The target is a cupin domain-containing protein from Pseudarthrobacter, possibly a single domain of it. The site combines β-strands, rich in aromatic and other nonpolar side chains, with loops carrying proline and glutamate.

The target's sequence: MTQKTASISAHLIRDAGNVTELDDWGPCPEATGQQMDTRGSYLWKDENGAEAGIWECTEGPSRWVLETNEFVHVLSGSMTITPDDGEPQFVGPGDTIFVPRAGAVTGNCTRHCASFT

The starting binder, a 124-residue nanobody: QVQLVESGGGLVQPGGSLRLSCAASGFIDNIALMGWFRQDPGKEREFVAALILSNGITAYADSVKGRFTISRDNAKNTLYLQMNNPKPEDTAVYYCARRRRSSSMGGPLELDYWGQGTQVTVSS

A model of the two together, with the target as the first chain:
């Protein structure tokens, strides 16, 4: 099996679940019911737009039409993500959901959430 | 060629009031949020207040809740910030800004247009 040259430490993120120093990222523009405040930190960004980070939001419903494919792994709290034509999906601590690009989804976050893209 | 022009800044005494205006000109499309932000020299820009245009939801930083009120003209091209009971820590350059839309779930507010700013000074 032939593998292209890659860095041993490519994009290792150690202990991402224990990051506690988060920046104020402001209100969520996608909120549909009440003010939702967000905090977060990028753990990794590359020059091509790939990102990984922690974000938190306060409780509330929101609606998104994504331009990226995203994995969202919940560290604490919970969310329900409902694709426009699909079933509601509850995502609790330890769960990971993939949200595809160009999908329209409605979310309801109740506590801290983290995502990777 | 969108332009955002702030006005109404100046010197105000604590406990007084001041109203900031933001006039928008040029083509504006797909606006999700307009808001007010402020910055002291040498500090990071700070969110103050925002209005989500599609549904009217307002948002405020905790430091200004109950004192500042955001609103807009029904003609949809002028945004206001009513500053009641200002404090010396509200001294800053205030900017009007716009966000078009989100490309991903989560992330900081990504603002694509800014005004030139208006100085507000609250005497101590």
């Amino acid at each position: 099996m032939t593998q292209k040259t890659a860095s041993i430490s490519a994009h290792l993120i150690r202990d991402a679940g224990n990051v506690t120093e988060l920046d104020d990222w402001g209100p969520c523009p996608e909120a549909t019911g009440q003010q939702m405040d967000t905090r977060g930190s990028y753990l990794w960004k590359d020059e091509n737009g790939a990102e990984a980070g922690i974000w938190e939001c306060t409780e509330g419903p929101s609606r998104w039409v994504l331009e990226t494919n995203e994995f969202v792994h919940v560290l604490s709290g919970s969310m329900t993500i409902t694709p426009d034509d699909g079933e509601p999906q509850f995502v609790g601590p330890g769960d990971t959901i993939f949200v595809p690009r160009a999908g329209a989804v409605t979310g309801n976050c109740t506590r801290h959430c983290a995502s990777f893209t | 060629q969108v332009q955002l022009v702030e006005s109404g800044g100046g010197l105000v005494q604590p406990g007084g009031s001041l109203r900031l205006s933001c006039a928008a000109s040029g083509f504006i499309d797909n606006i999700a949020l307009m808001g007010w932000f402020r910055q002291d020299p040498g500090k990071e820009r700070e969110f103050v207040a925002a209005l989500i245009l599609s549904n009217g939801i307002t948002a405020y930083a905790d430091s200004v809740k109950g004192r500042f009120t955001i609103s807009r003209d029904n003609a949809k091209n002028t945004l206001y910030l009513q500053m009641n009971n200002p404090k010396p820590e509200d001294t800053a350059v205030y900017y009007c800004a716009r966000r078009r839309r989100s490309s991903s779930m989560g992330g900081p507010l990504e603002l694509d247009y800014w005004g030139q700013g208006t100085q507000v000074t609250v005497s101590s």

Numbering runs sequentially along each chain, without an antibody scheme. Nothing here is measured in a laboratory: structures and outcomes alike are computed. Each trial alters the incumbent, the best design so far.

## Trial 1: position 109

Would trading the incumbent for the CDR3 variant Leu109→Ile improve our design? No, it is predicted to be a lateral move.

Both residues form a backbone-to-backbone hydrogen bond with target Trp25 and rest against target Pro27. Isoleucine gives up leucine's contact with target Pro29, which appears dispensable.

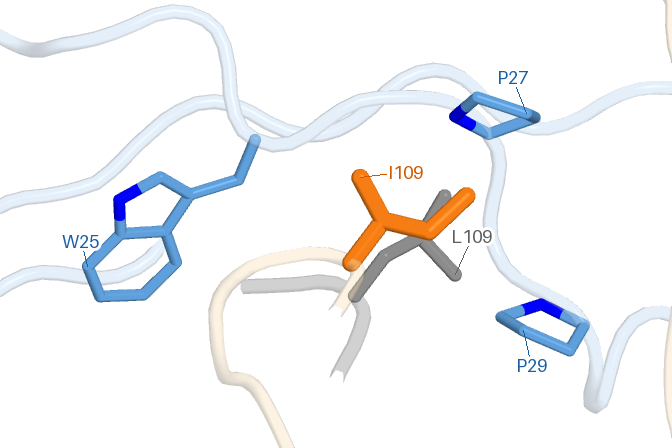
Leu109→Ile beside target Trp25, Pro27 and Pro29, with the old side chain gray, the new one orange and target residues blue. Throughout, dashed lines are the polar contacts of just the one model drawn; the text counts only contacts that most of the models share.

## Trial 2: positions 33 and 104

Do Leu33→Gln in CDR1 and Ser104→Ala in CDR3 affect binding? They seem to: predicted binding weakens sharply.

In the incumbent, Leu33 lies against target Pro29, while Ser104 only grazes target Trp64, Leu66, Thr68 and Glu70. The variant has no reliable modelled placement. A polar amide may suit the proline ring poorly, but either substitution could be responsible.

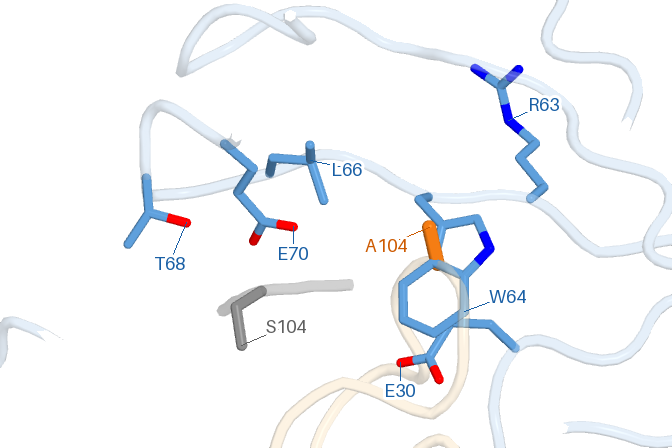
Ser104→Ala, overlaid on the earlier pose, near target Trp64, Leu66, Thr68 and Glu70.

## Trial 3: position 57

True or false: Ile57→Glu in CDR2 strengthens binding? False; predicted binding gets much weaker.

Isoleucine leans on the target loop at Thr32, Gly33 and Gln34. With glutamate, no convincing complex emerges. Plausibly, a negative charge is unwelcome beside this loop's backbone carbonyls and nearby Glu30.

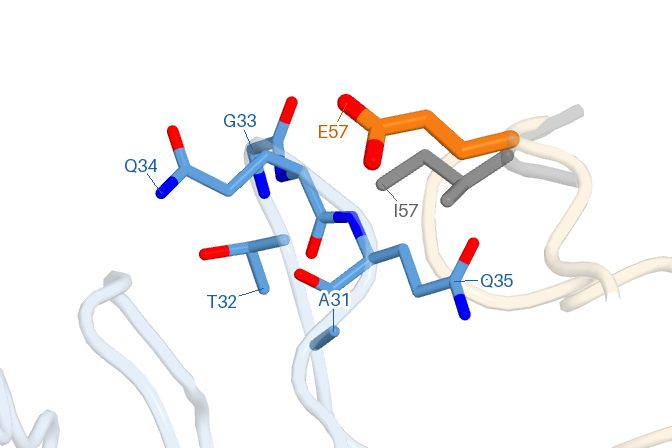
Ile57→Glu, overlaid on the earlier pose, beside target Thr32, Gly33 and Gln34.

## Trial 4: positions 57, 103 and 109

Imagine a binder with Ile57→Thr in CDR2, plus Ser103→Lys and Leu109→Asn in CDR3. How would its affinity compare? Its predicted affinity is far below the incumbent's.

Three contact points change together: Ile57 on the target's Thr32 loop, Ser103 on target Glu67, and Leu109 on target Trp25, Pro27 and Pro29. The variant's position is too uncertain to read new contacts. Losing two nonpolar side chains may hurt, but no substitution is isolated.

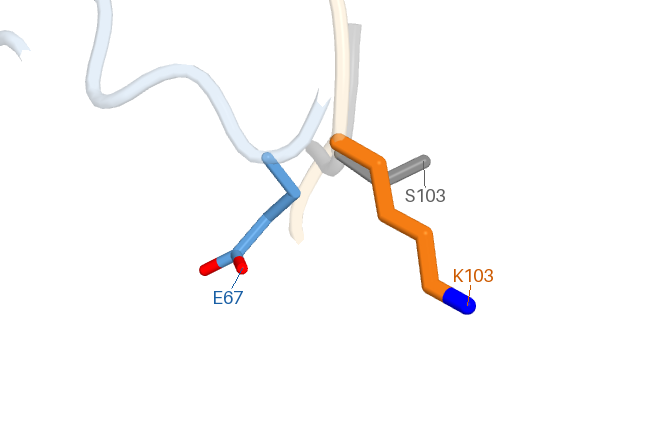
Ser103→Lys beside target Glu67.

## Trial 5: position 108

Would Pro108→Gly in CDR3 strengthen the binder's grip? Yes, the modelled grip is stronger, and this variant becomes the incumbent.

Proline sits against target Trp25 and Tyr42; glycine instead makes a backbone hydrogen bond to Tyr42. Glycine is flexible and has the backbone NH that proline lacks, which may let the loop settle differently. Binder Leu109 loses its hydrogen bond with target Trp25, but binder Leu33 and Ala50 now reach target Pro27, and binder Phe47 reaches target Gly26.

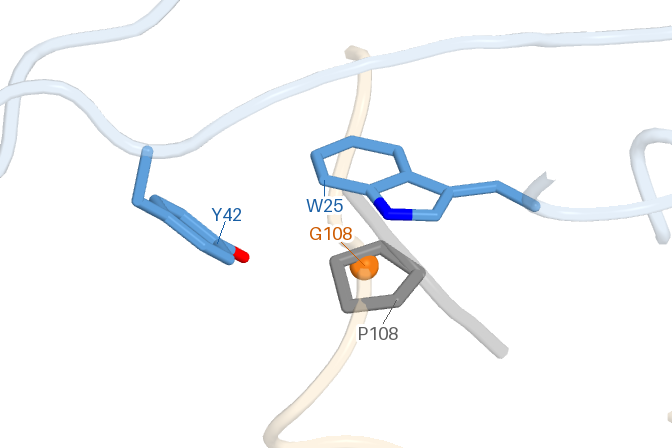
Pro108→Gly beside target Trp25 and Tyr42.

## Trial 6: position 110

Could Glu110→Gly in CDR3 weaken the interaction? Yes, the prediction is that it does.

Glutamate only brushes target Tyr42 and Lys45, and glycine brushes just Tyr42. The larger changes lie elsewhere. Binder Ile52 gains target Pro27, but binder Gly108 loses its bond to target Tyr42, and binder Ala59 and Tyr60 release target Gln35. Perhaps another glycine leaves the loop too loose.

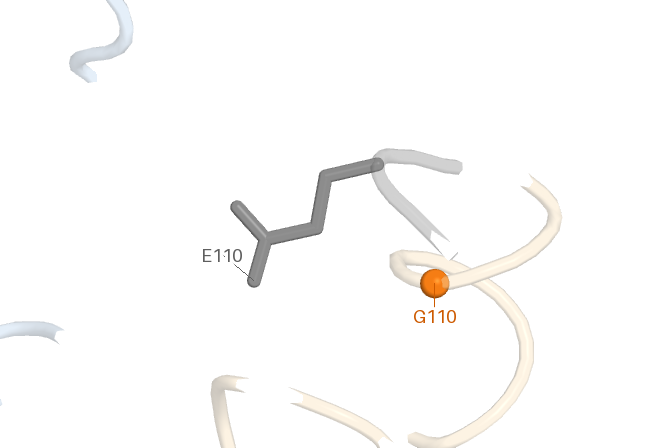
Glu110→Gly, with the old binder overlaid on the new pose and no target residue close enough to draw.

## Trial 7: positions 105 and 109

Would a CDR3 carrying Met105→Phe and Leu109→Pro improve on the incumbent? Yes, it is a predicted improvement, and both substitutions carry forward.

Methionine touches target Trp64 and Ile81. Phenylalanine nestles among target Trp64, Leu66, Val72 and Met79, keeping the backbone hydrogen bond to target Glu70. Proline contacts target Trp25 as leucine does. Binder Ile52 gains target Ala31, while the recent Phe47 and Ala50 contacts lapse. An aromatic ring filling a nonpolar pocket is an attractive explanation, though proline's stiffening of the loop could also contribute.

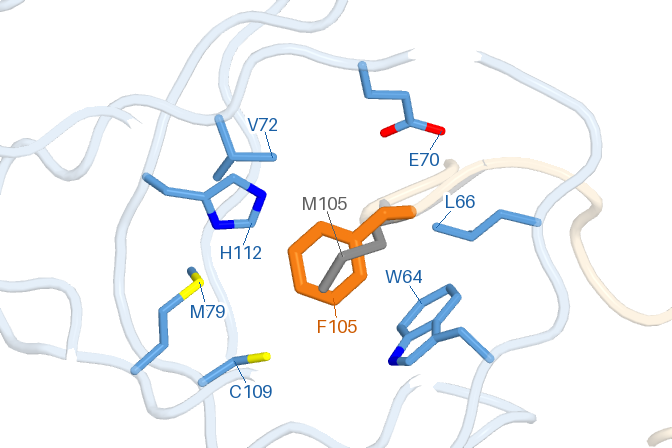
Met105→Phe among target Trp64, Leu66, Glu70, Val72 and Met79.

## Trial 8: positions 33 and 99

Do Leu33→Tyr in CDR1 and Arg99→Lys in CDR3 change how the binder binds? Apparently so: predicted binding weakens.

Tyrosine keeps leucine's contacts with target Pro27 and Pro29 and adds a hydrogen bond to target Trp25's backbone. Lysine, however, drops arginine's bond to that backbone and scarcely reaches Pro29. Binder Phe47 and Ala50 regain their contacts, but binder Ser102 and Ser104 let go of target Glu30 and Thr68. The new bond seems not to repay the losses.

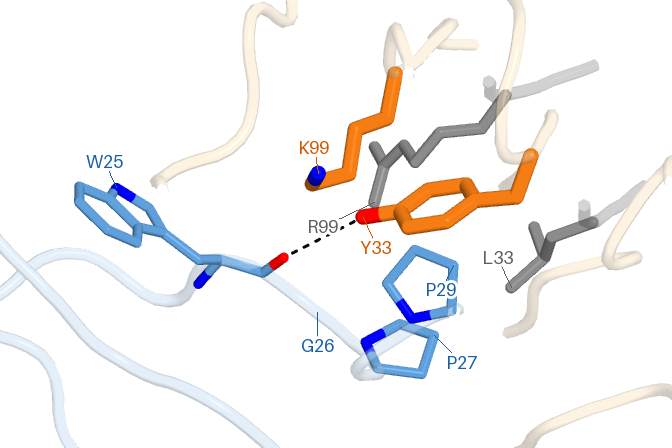
Leu33→Tyr and Arg99→Lys near target Trp25, Gly26, Pro27 and Pro29.

## Trial 9: position 110 again

True or false: Glu110→Gly strengthens binding in the present incumbent's CDR3? False; predicted binding again gets weaker.

Neither residue holds a consistent target contact. Elsewhere, binder Ile52 loses target Ala31, binder Phe47 gains target Gly26, and binder Asn55 bonds to target Thr32's backbone. These shifts do not explain the decline; an effect on loop shape or charge is possible.

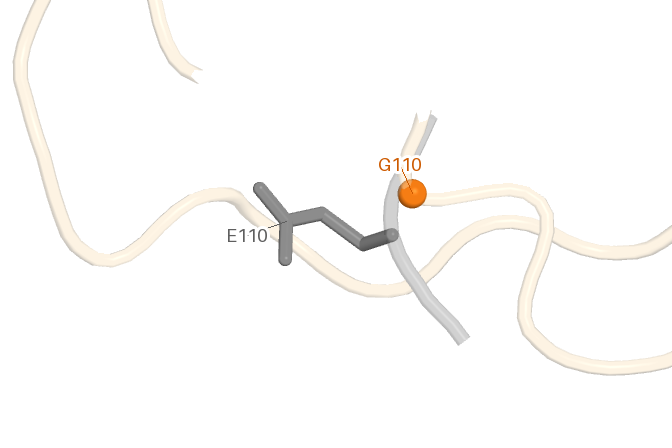
Glu110→Gly, with no target residue close enough to draw.

## Trial 10: positions 29 and 105

Picture the incumbent with Asp29→Ser in CDR1 and Phe105→Arg in CDR3. How does affinity compare? It is expected to be far lower.

Binder Asp29 has no lasting contact, whereas Phe105 occupies the pocket beside target Trp64. The variant finds no dependable pose. Burying a charge among nonpolar side chains is costly, so arginine is the likelier cause, though it is not tested alone.

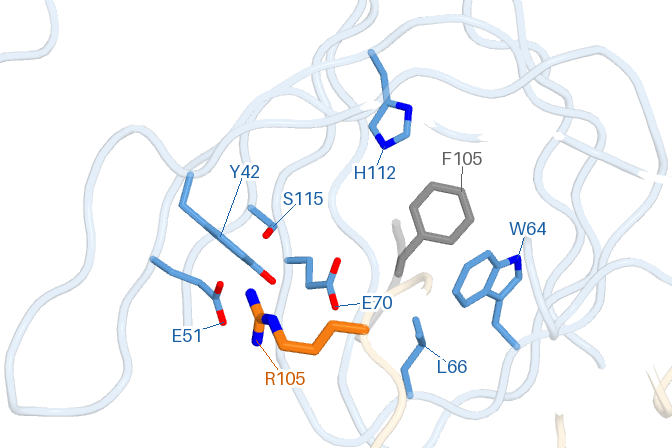
Phe105→Arg, overlaid on the earlier pose, near target Trp64, Leu66 and Glu70.

## Trial 11: positions 105 and 107

Would Phe105→Val and Gly107→Val in CDR3 tighten the grip? No, the modelled grip is much weaker.

The incumbent's Phe105 fills the pocket, and its Gly107 skims target Trp25 and Trp64. With two valines, the binder cannot be placed with confidence. The first may be too short for the pocket, and the second may crowd or constrain the loop.

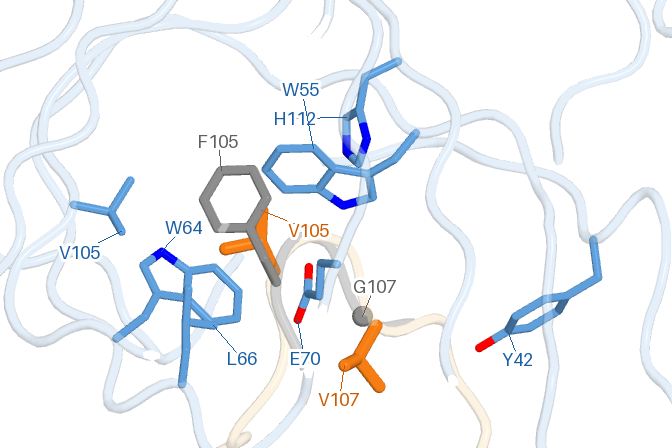
Phe105→Val and Gly107→Val near target Tyr42, Trp55, Trp64 and Leu66.

## Trial 12: positions 102 and 106

Could Ser102→Tyr and Gly106→Tyr in CDR3 weaken the interaction? Yes, they are predicted to weaken it greatly.

At 102, a backbone hydrogen bond to target Glu30 gives way to contact with target Pro29. Gly106 hardly meets the target, whereas Tyr106 presses against its Trp25, Tyr42, Glu51, Trp55 and Thr117. Binder Glu110 gains a salt bridge with target Lys45, while binder Ile52 and Ser104 lose target Ala31 and Thr68. More contact need not mean a better fit: the bulky rings may strain the loop.

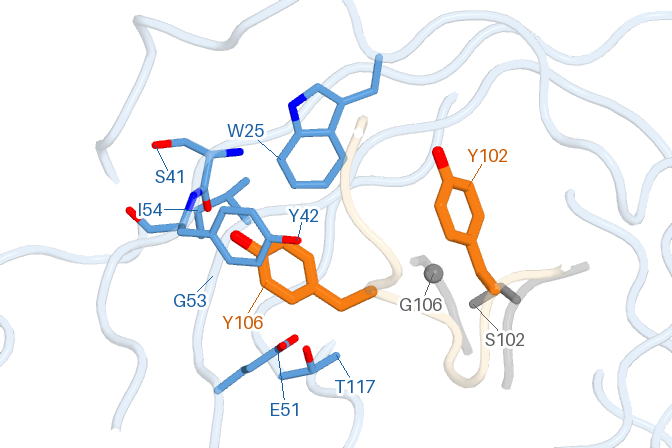
Gly106→Tyr and Ser102→Tyr, with target Trp25, Tyr42, Glu51 and Thr117.

## Trial 13: positions 59 and 105

Would adopting Ala59→Leu in CDR2 and Phe105→Ile in CDR3 be an improvement? No, it is a predicted setback.

Leucine touches the same target residues as alanine, Pro27 and Gln35. Isoleucine keeps target Trp64 and the Glu70 bond but loses Leu66, Val72 and Met79. Binder Ile52, Asn55 and Ile57 also shed contacts with target Ala31 or Gly33. An underfilled pocket, a displaced CDR2, or both could account for this.

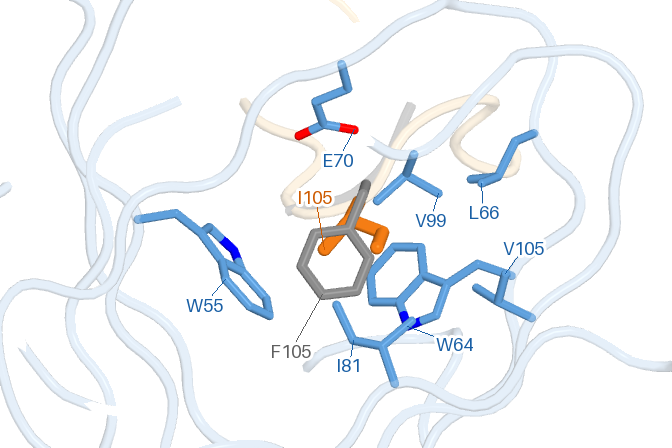
Phe105→Ile near target Trp55, Trp64, Leu66 and Glu70.

## Trial 14: position 103

Does Ser103→Arg in CDR3 affect binding? In the prediction, it doesn't appear to, so the incumbent stays.

Both residues lie against target Glu67 and bond to it backbone to backbone, which needs no particular side chain. Arginine forms no salt bridge here, despite the opposite charge. Binder Ser102 adds a hydrogen bond to target Glu30, without evident benefit.

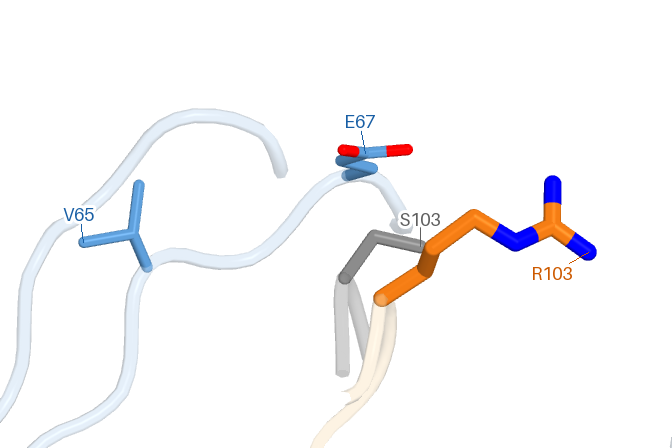
Ser103→Arg beside target Val65 and Glu67.

## Trial 15: positions 57, 103 and 109

True or false: Ile57→Arg in CDR2, with Ser103→Arg and Pro109→Ala in CDR3, strengthens binding? True; predicted binding improves, and all three enter the incumbent.

Arg57 replaces isoleucine's packing with hydrogen bonds to the backbone of target Thr32 and Gly33. A hydrogen-bond donor may suit this loop where glutamate does not. Arg103 now adds a salt bridge with target Glu67, and Ala109 retains proline's contact with target Trp25.

In the framework, binder Phe37 gains target Trp25 and Gly26, and binder Phe47 makes a backbone hydrogen bond to target Asp24. Binder Ile52 and Asn55 release target Ala31. Since Arg103 alone changes little, the gain presumably needs at least one of its companions.

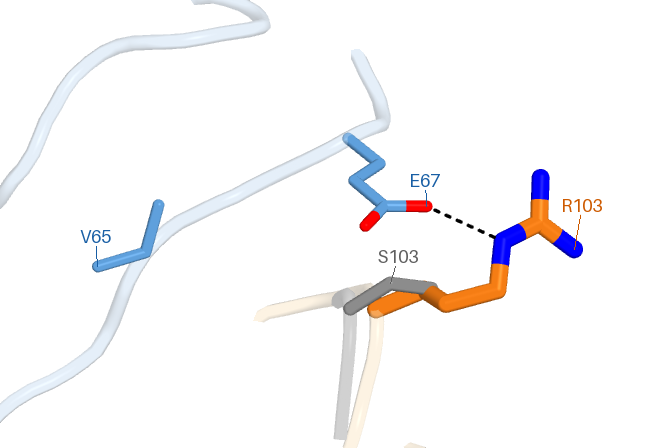
Ser103→Arg next to target Val65 and Glu67.

## Trial 16: positions 33, 52 and 102

Suppose we make Leu33→Ile in CDR1, Ile52→Arg in CDR2 and Ser102→His in CDR3. Where does affinity land? Far below the incumbent's, by prediction.

In the incumbent, Leu33 and Ile52 both meet target Pro29, while Ser102 bonds to target Glu30 and touches target Trp64. The variant yields no trustworthy arrangement. Added bulk and charge may disrupt the fit around this loop, but the causes cannot be separated.

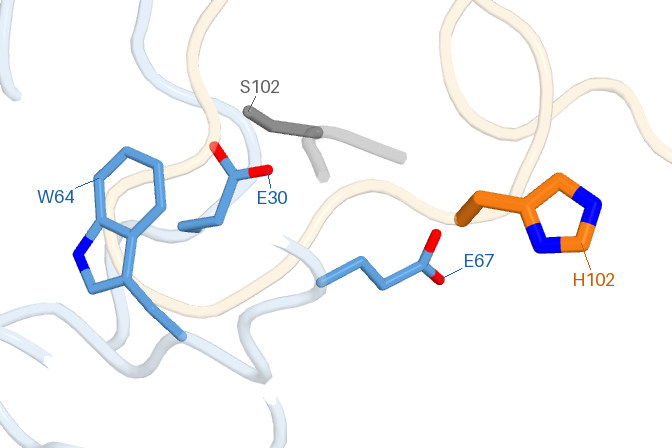
Ser102→His, overlaid on the earlier pose, near target Glu30, Trp64 and Glu67.

## What this target wants

The best design comes from trial 15, and its predicted binding is far better than the start's. It carries Ile57→Arg, Ser103→Arg, Met105→Phe, Pro108→Gly and Leu109→Ala.

Its sequence: QVQLVESGGGLVQPGGSLRLSCAASGFIDNIALMGWFRQDPGKEREFVAALILSNGRTAYADSVKGRFTISRDNAKNTLYLQMNNPKPEDTAVYYCARRRRSRSFGGGAELDYWGQGTQVTVSS

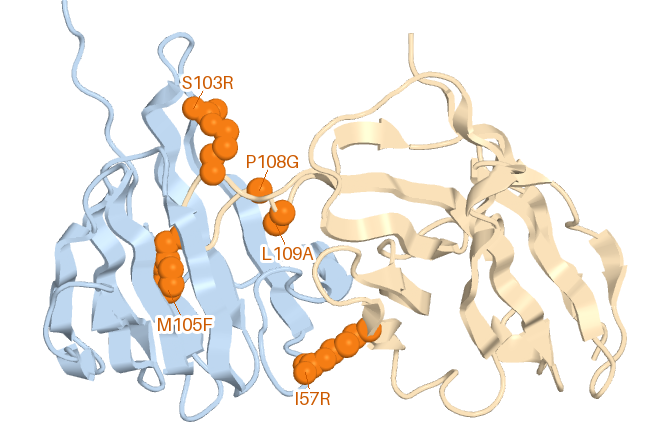
The whole final complex, with the target pale blue, the binder pale orange and side chains that differ from the start as orange spheres.

The predictions favor a large nonpolar side chain at binder position 105, where phenylalanine finally sits among target Trp55, Trp64, Met79 and Ile81. They favor glycine at 108, bonding to target Tyr42, and keeping Glu110, which ends up paired with target Lys45. Position 109 accepts several nonpolar residues beside target Trp25.

Target Pro27 and Pro29 are covered by a largely nonpolar binder surface, including Leu33, Phe47 and Ile52, with help from Arg99. At the polar edges, the favored design offers Arg57 to the target's Thr32 and Gly33 backbone, and Arg101 and Arg103 to target Glu67.

The clearest things to avoid are glutamate at binder position 57 and glycine at 110. On the weaker evidence of combined substitutions, the predictions also disfavor charged or β-branched residues at 105, added bulk at 102, 106 and 107, and disturbing the residues that cradle the target's prolines.